Q: The target is an archaeal acylphosphatase, with this sequence: MKKSIRVYITGNIQGIYFRSFIKENSERYNVKGFVRNLEDGRVEVFLEGNSEDVNKMIEVCKIGPKNAQVRDVQTKQEKFQDFKNFKVLHI

The starting binder is a nanobody: QVQLQESGGGLVQPGSSLRLSCAASGFTFDKAFMHWVRQAPGKGPEWVSIISYDGGLTNYATSVKGRFSISRDNPSKTLYLQMNSLRPEDSAVYYCARSDPGSGISTTGGEGFAYRGQGTQVTVSS

Predicted structure:
């Protein structure tokens, strides 16, 4: 019913626009978690919620905003963390 | 069972337009994100475009941005690709595809596009 998925995204996925895009869509689909840039240039997204809604968000990660080019999306199942909202994390 | 059937390809001159269609059945089309992928002879698959289930989000490979337009008609369970200003390097077999929901993809390796049709040939001859 509920699931938690960690997503690693590679590509031309720049700046606050990518992270804002993920946050806006996660809120639209009632998915909790976070998004942040990693030092190696990847974007990490943690998605937690209803399984169907989390799956929609994984598909959204494949699209990205218009100025982004997503090359790879990798997923890893995680234990439930009980996030209450969706946050953009800063380094 | 998932079935996808592409059509609308052909032999055309550079600068021409073509509209590809993809008839879908065997799944809930209006809940699926859909893709176009193409493959030229001797090359690996190249991702072309994606559209969200309701058509509200789209994106394109850099090589086709501004020339190609993806669309869908959910009542008729049909996906489209309008291809304008065609170039010889657009020559390929074009496939519509559905990735597994909740799985990853690799656009450079062509992985994650498990459901696709037989394709439709587009040939742009100078």
């Amino acid at each position: 019913m509920k699931k938690s998925i960690r997503v690693y995204i590679t590509g031309n996925i720049q700046g606050i626009y990518f992270r804002s895009f993920i946050k806006e869509n996660s809120e639209r689909y009632n998915v909790k978690g976070f998004v942040r840039n990693l030092e190696d240039g990847r974007v990490e997204v943690f998605l937690e919620g209803n399984s169907e809604d989390v799956n929609k968000m994984i598909e959204v990660c494949k699209i990205g905003p218009k100025n982004a080019q997503v090359r790879d999306v990798q997923t890893k199942q995680e234990k439930f963390q009980d996030f209450k909202n969706f946050k953009v994390l800063h380094i | 069972q998932v079935q996808l059937q592409e059509s609308g390809g052909g032999l055309v001159q550079p600068g021409s337009s073509l509209r590809l269609s993809c008839a879908a059945s065997g799944f809930t089309f209006d809940k699926a994100f859909m893709h176009w992928v193409r493959q030229a002879p001797g090359k690996g698959p190249e991702w072309v475009s994606i559209i969200s289930y309701d058509g509200g989000l789209t994106n394109y490979a850099t090589s086709v941005k501004g020339r190609f337009s993806i669309s869908r008609d959910n009542p008729s369970k049909t996906l489209y690709l309008q291809m304008n200003s065609l170039r010889p390097e657009d020559s390929a077999v074009y496939y519509c595809a559905r990735s597994d929901p909740g799985s990853g993809i690799s656009t450079t390796g062509g992985e994650g596009f498990a459901y696709r049709g037989q394709g439709t040939q587009v040939t742009v001859s100078s």

A: Every structure described here, and every gain, loss or lack of change in binding, is a computational estimate rather than a measurement.

Q: With each chain numbered sequentially, the first trial mutates the binder at F33→L/L57→K/T58→V/S103→F, across all three CDRs. What happens?

A: Computed binding goes down sharply, so the starting design remains the reference. Originally, binder F33 and L57 rest against target residues including V60 and I63, the S103 backbone hydrogen-bonds to target K62, and T58 makes little contact. Burying a lysine may be costly, but the mutant has no reliable pose to show which mutation matters.

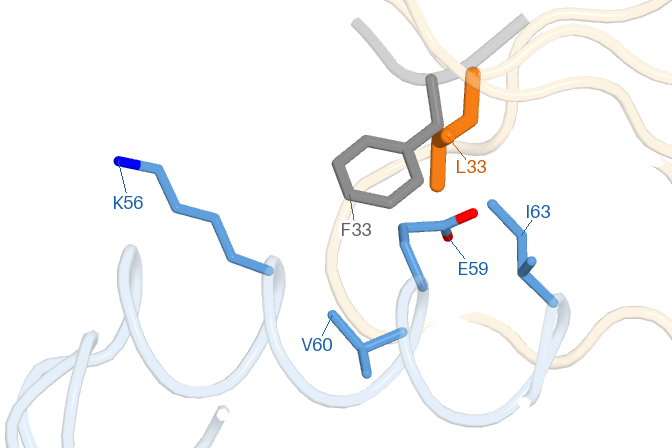
Binder F33→L beside target K56, E59, V60 and I63, with the old side chain gray, the new one orange and target residues blue. Throughout, dashed lines are the polar contacts of just the one model drawn; only those that persist from model to model count as bonds in the text.

Q: What about P101→H/S103→H in CDR3?

A: This pair is predicted to bind far more weakly. Binder P101 only grazes target N55 and E59, while S103 bonds through its backbone. The histidines might disturb the loop's shape, though the mutant cannot be placed with confidence.

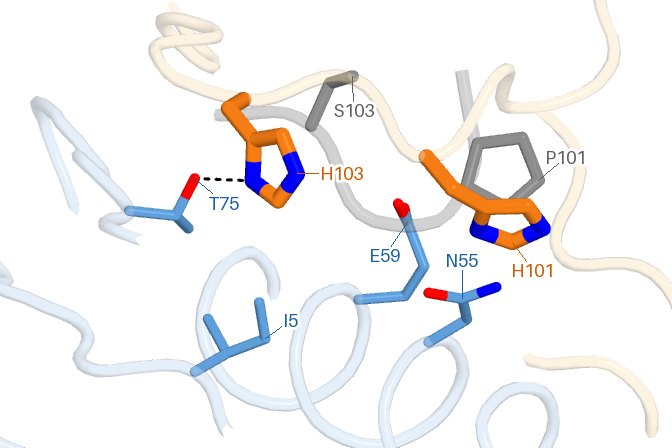
P101→H/S103→H with target I5, N55, E59 and T75.

Q: How does T107→F, also in CDR3, fare?

A: It is predicted to improve binding and becomes the reference. The binder gives up threonine's side-chain hydrogen bond to target R71 but keeps the backbone pairing and packing there. The ring also reaches target V70 and K62, suggesting that valine and the hydrocarbon stems of lysine and arginine offer a useful nonpolar surface.

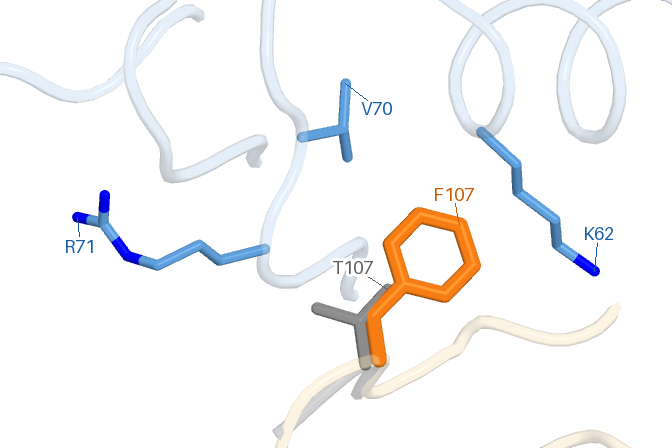
T107→F with target K62, V70 and R71.

Q: And enlarging that ring with F107→W?

A: Computed binding goes down, so F107 stays. Tryptophan keeps the contacts with target R71 and hydrogen-bonds to the V70 backbone, but no longer lies against K62 or V70. Binder L57 also loses target V60. The added bond apparently cannot repay the lost packing.

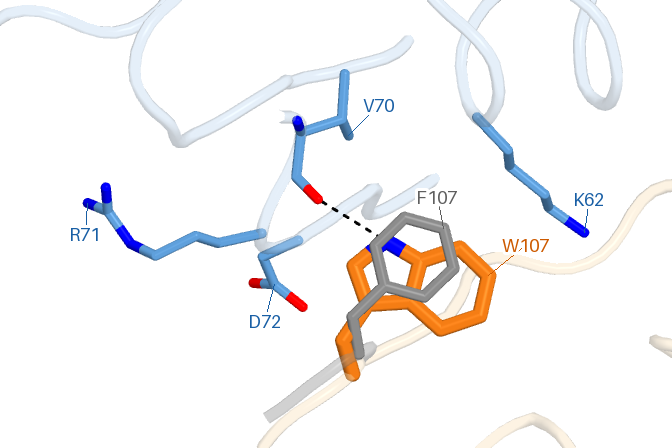
F107→W with target K62, V70, R71 and D72.

Q: What does Y53→R/G104→S do, in CDR2 and CDR3?

A: It is inferior by the score and is set aside. Binder position 53 trades contact with target Y29 for salt bridges to E52 and E59, and S104 bonds to the target's T75 backbone. However, the arginine approaches the target's like-charged K56, and binder F33 slips off target V60 and I63. These costs may outweigh the gains.

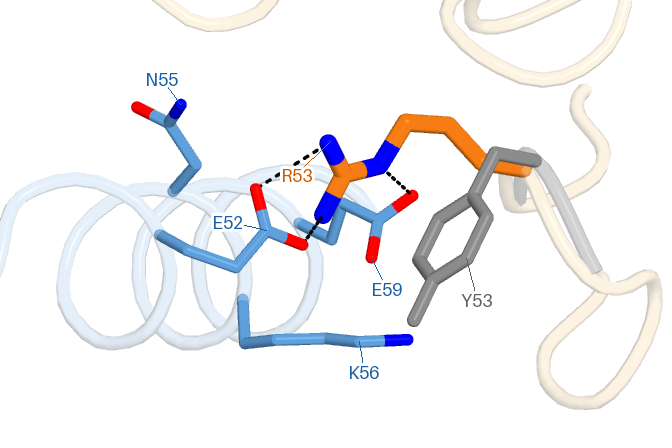
Y53→R with target E52, N55, K56 and E59, the old binder overlaid on the new pose.

Q: What comes of L57→S/T58→E/G104→V/F107→Y, in the same loops?

A: These mutations are predicted to impair binding greatly. Binder E58 gains a salt bridge to target K66, Y107 adds a hydrogen bond to the target's K62 backbone, and V104 hardly touches anything. Shrinking binder L57 loses target F21 and V60, leaving I63. Reduced hydrophobic contact is a plausible cause, but no mutation is isolated.

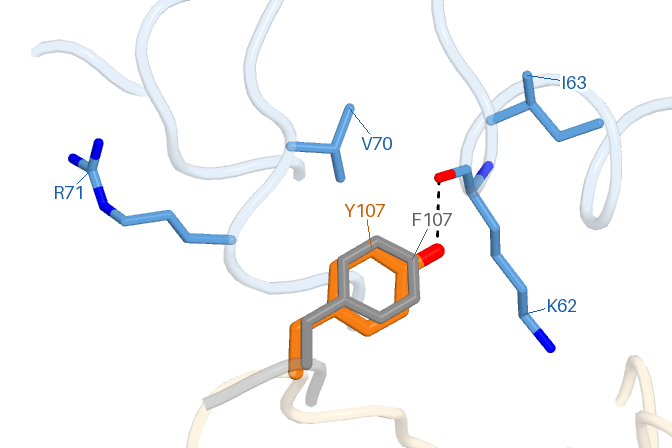
F107→Y with target K62, I63, V70 and R71.

Q: How about F33→I/G102→D, in CDR1 and CDR3?

A: The design is predicted to bind more weakly, leaving the reference unchanged. Where glycine made only glancing contact, binder D102 forms a salt bridge with target K3 and a backbone hydrogen bond to T75. But the smaller I33 retains target E59 while losing V60 and I63, and binder S99 stops bonding to E59, which may offset the gain.

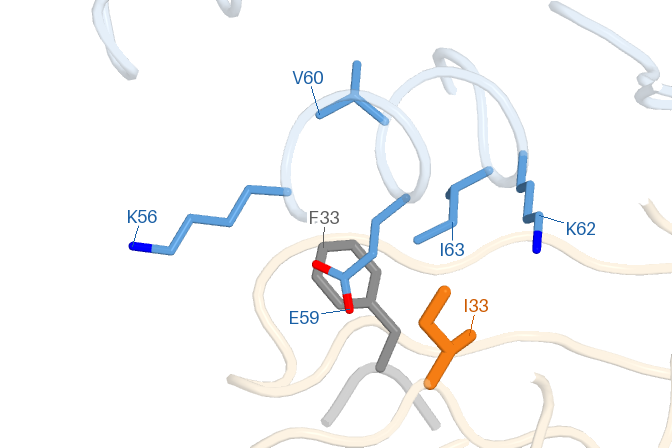
F33→I with target K56, E59, V60, K62 and I63.

Q: Suppose two of those pairs are combined, as F33→I/Y53→R/G102→D/G104→S?

A: Computed binding goes up substantially, and all four join F107 in the reference. Binder R53 bridges to E52 and E59 on the target helix, with I33 also against E59. On the target's strands, K3 pairs with binder D102, and T75 hydrogen-bonds with D102 and S104.

Each pair was unfavorable alone, so their effects depend on each other. R53 no longer sits close to target K56, and perhaps the smaller residue at 33 lets the loops settle into a pose that suits both charged side chains.

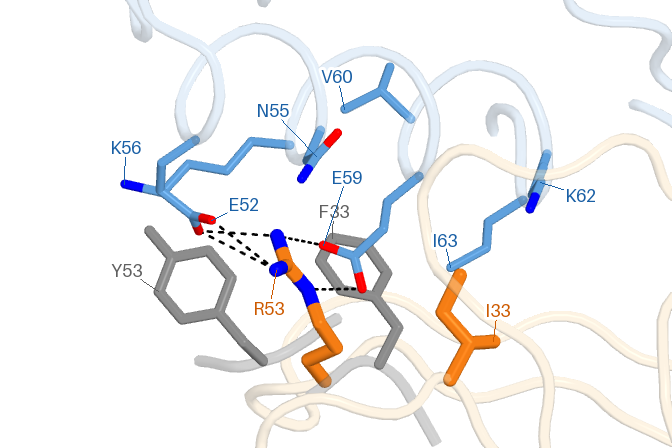
F33→I/Y53→R with target E52, N55, K56, E59, V60, K62 and I63.

Q: What does R53→K do, keeping the positive charge?

A: It is predicted to diminish binding severely. Lysine preserves the packing and backbone hydrogen bond with target E59, but the salt bridges to E52 and E59 disappear. Charge alone seems insufficient: arginine's longer reach and broad guanidinium group probably let it span both glutamates.

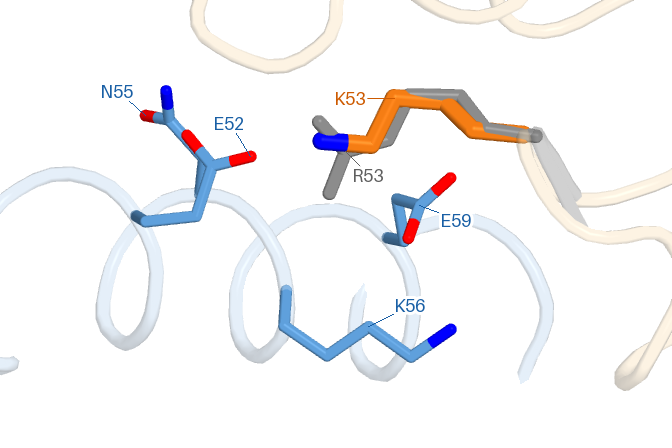
R53→K with target E52, N55, K56 and E59.

Q: And S104→D in CDR3?

A: That is far inferior by the score. Aspartate keeps serine's hydrogen bonding to target T75 and adds contact with Q74, while binder P101 loses target N55. The contacts hardly explain so large a drop. Placing another negative charge near binder D100 and D102 may be unfavorable.

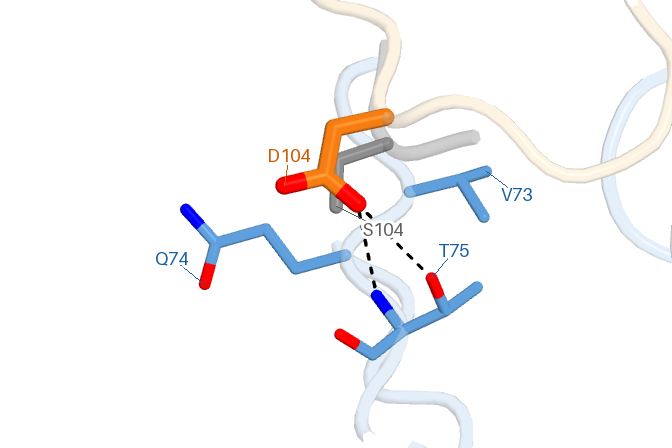
S104→D with target V73, Q74 and T75.

Q: What follows from R53→K/T58→W/S106→N/T108→K, across CDR2 and CDR3?

A: Computed binding goes down steeply. Binder K53 again lacks the salt bridges, and K108 largely loses threonine's contact with target R71. N106 preserves a hydrogen bond to target D72, while W58 merely brushes the surface. Since R53→K alone causes a large drop, the other mutations cannot be judged here.

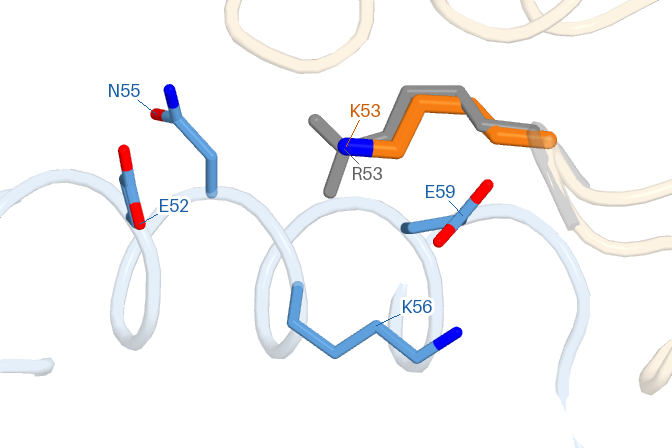
R53→K with target E52, N55, K56 and E59.

Q: How does F107→W fare on the present reference?

A: It is again predicted to bind more weakly. This time either ring lies against target V70 and R71 with the backbone pairing intact, but neighboring binder T108 loses its hold on R71. Despite new hydrogen bonds elsewhere to target Q74, the bulkier ring seems to fit less well.

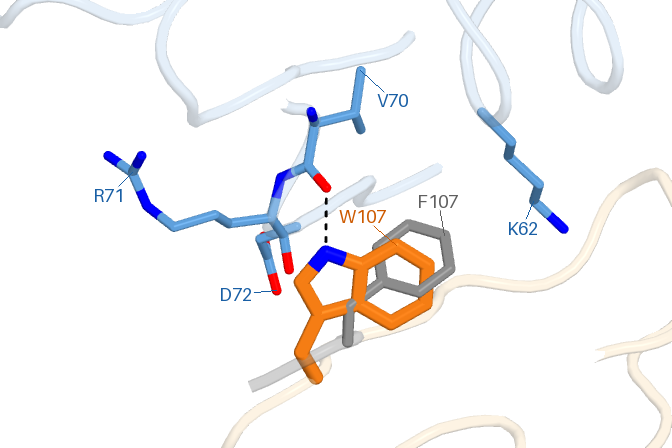
F107→W with target K62, V70, R71 and D72.

Q: What about G109→T/A114→D, further along CDR3?

A: The pair is predicted to boost binding and is carried into the reference. Neither position has lasting contact with the target, before or after. Elsewhere, binder S104 and E111 gain hydrogen bonds to target Q74. An indirect effect on loop shape is possible, but those bonds also appear with F107→W, so they are not a full explanation.

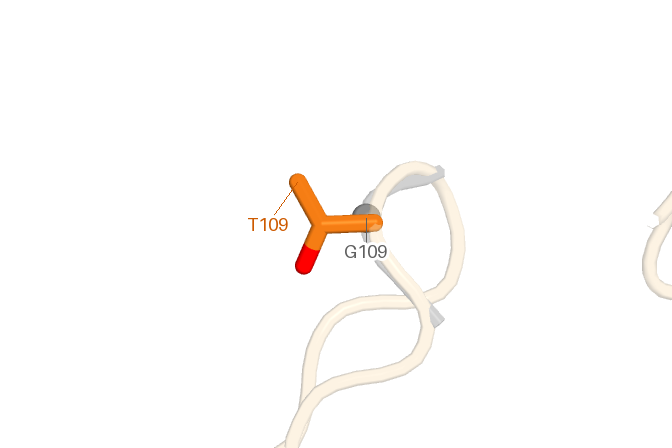
G109→T, with no target residue near enough to draw.

Q: What is the effect of I33→T/N59→L, in CDR1 and CDR2?

A: The mutant is predicted to bind much more weakly. Binder N59 hydrogen-bonds to the target backbone at I63, P65 and A68, where the helix runs into a loop. Leucine has no polar side-chain group and simply leans on I63, and binder K65 loses its bond to target K66. T33 swaps packing for a hydrogen bond to target E59. The lost network is the likelier cause, though the mutations are not separated.

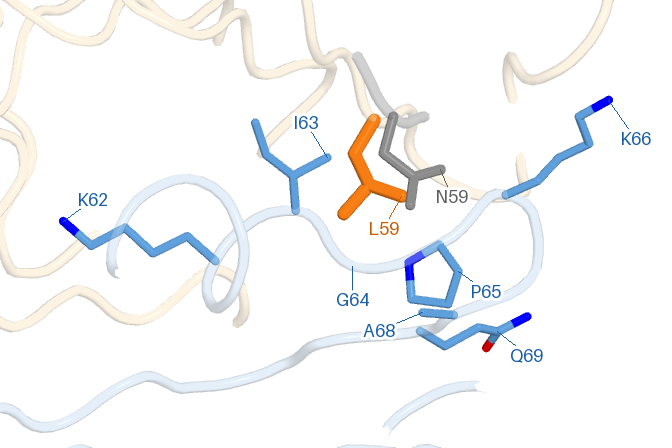
N59→L with target K62, I63, G64, P65, K66, A68 and Q69.

Q: And D100→E in CDR3?

A: Computed binding is essentially unchanged, and the reference keeps D100. Either residue bonds to target K62 through its own backbone, which may be why a longer side chain of the same charge makes little difference.

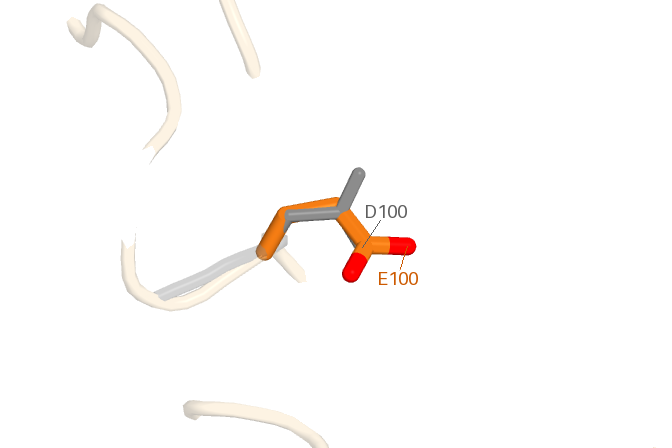
D100→E, with no target residue close enough to show.

Q: What happens with R53→Y, restoring the original CDR2 residue?

A: It is predicted to impair binding heavily. Tyrosine lies against target K56 and E59 and keeps the backbone hydrogen bond, but cannot form arginine's salt bridges. A new bridge from binder D54 to target K56 does not compensate, supporting a central role for R53 in this setting.

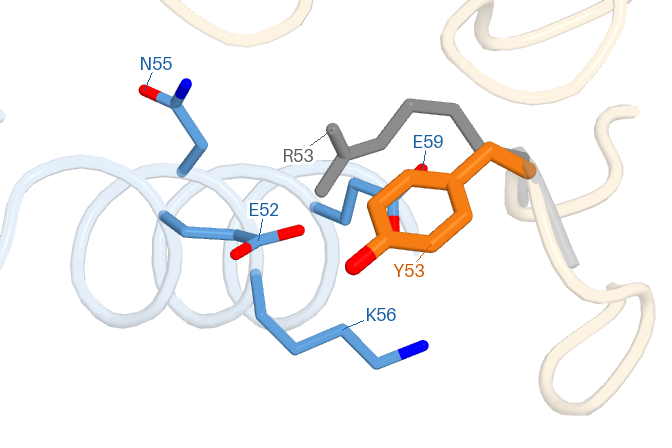
R53→Y with target E52, N55, K56 and E59.

Q: Which design is best overall?

A: The one carrying F33→I/Y53→R/G102→D/G104→S/T107→F/G109→T/A114→D. It is predicted to bind far more tightly than the start, with a confidently modelled interface. Its sequence is: QVQLQESGGGLVQPGSSLRLSCAASGFTFDKAIMHWVRQAPGKGPEWVSIISRDGGLTNYATSVKGRFSISRDNPSKTLYLQMNSLRPEDSAVYYCARSDPDSSISFTTGEGFDYRGQGTQVTVSS

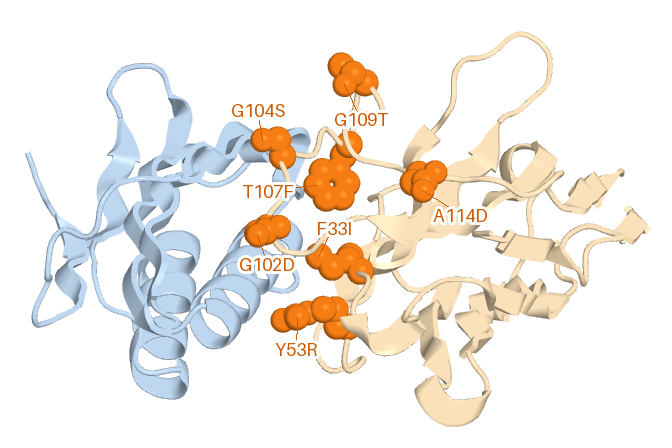
The whole final complex, target pale blue and binder pale orange, with side chains that differ from the start as orange spheres.

Q: What does this target want from a binder?

A: Along the target helix, the predictions favor arginine at binder position 53, spanning target E52 and E59, with nonpolar binder residues I33, I50 and L57 covering target E59, V60 and I63. The arginine's benefit appears in company with I33, D102 and S104. At the adjoining loop, they favor an asparagine at binder 59 to bond with the target backbone.

Along the strands, they favor an acidic binder residue at 102 facing target K3, a small neutral hydroxyl at 104 beside target Q74 and T75, and phenylalanine at 107 over target V70 and R71. Binder I105 and F107 pair backbones with target V73 and R71, while T109 and D114 help as a pair without steady contact.

They disfavor lysine or tyrosine in place of that arginine, aspartate at 104 and tryptophan at 107. Less certainly, since other mutations came with them, they disfavor polar residues at 57, leucine at 59 and bulky rings at 103. An added salt bridge or hydrogen bond does not guarantee tighter predicted binding, particularly when packing is lost alongside it.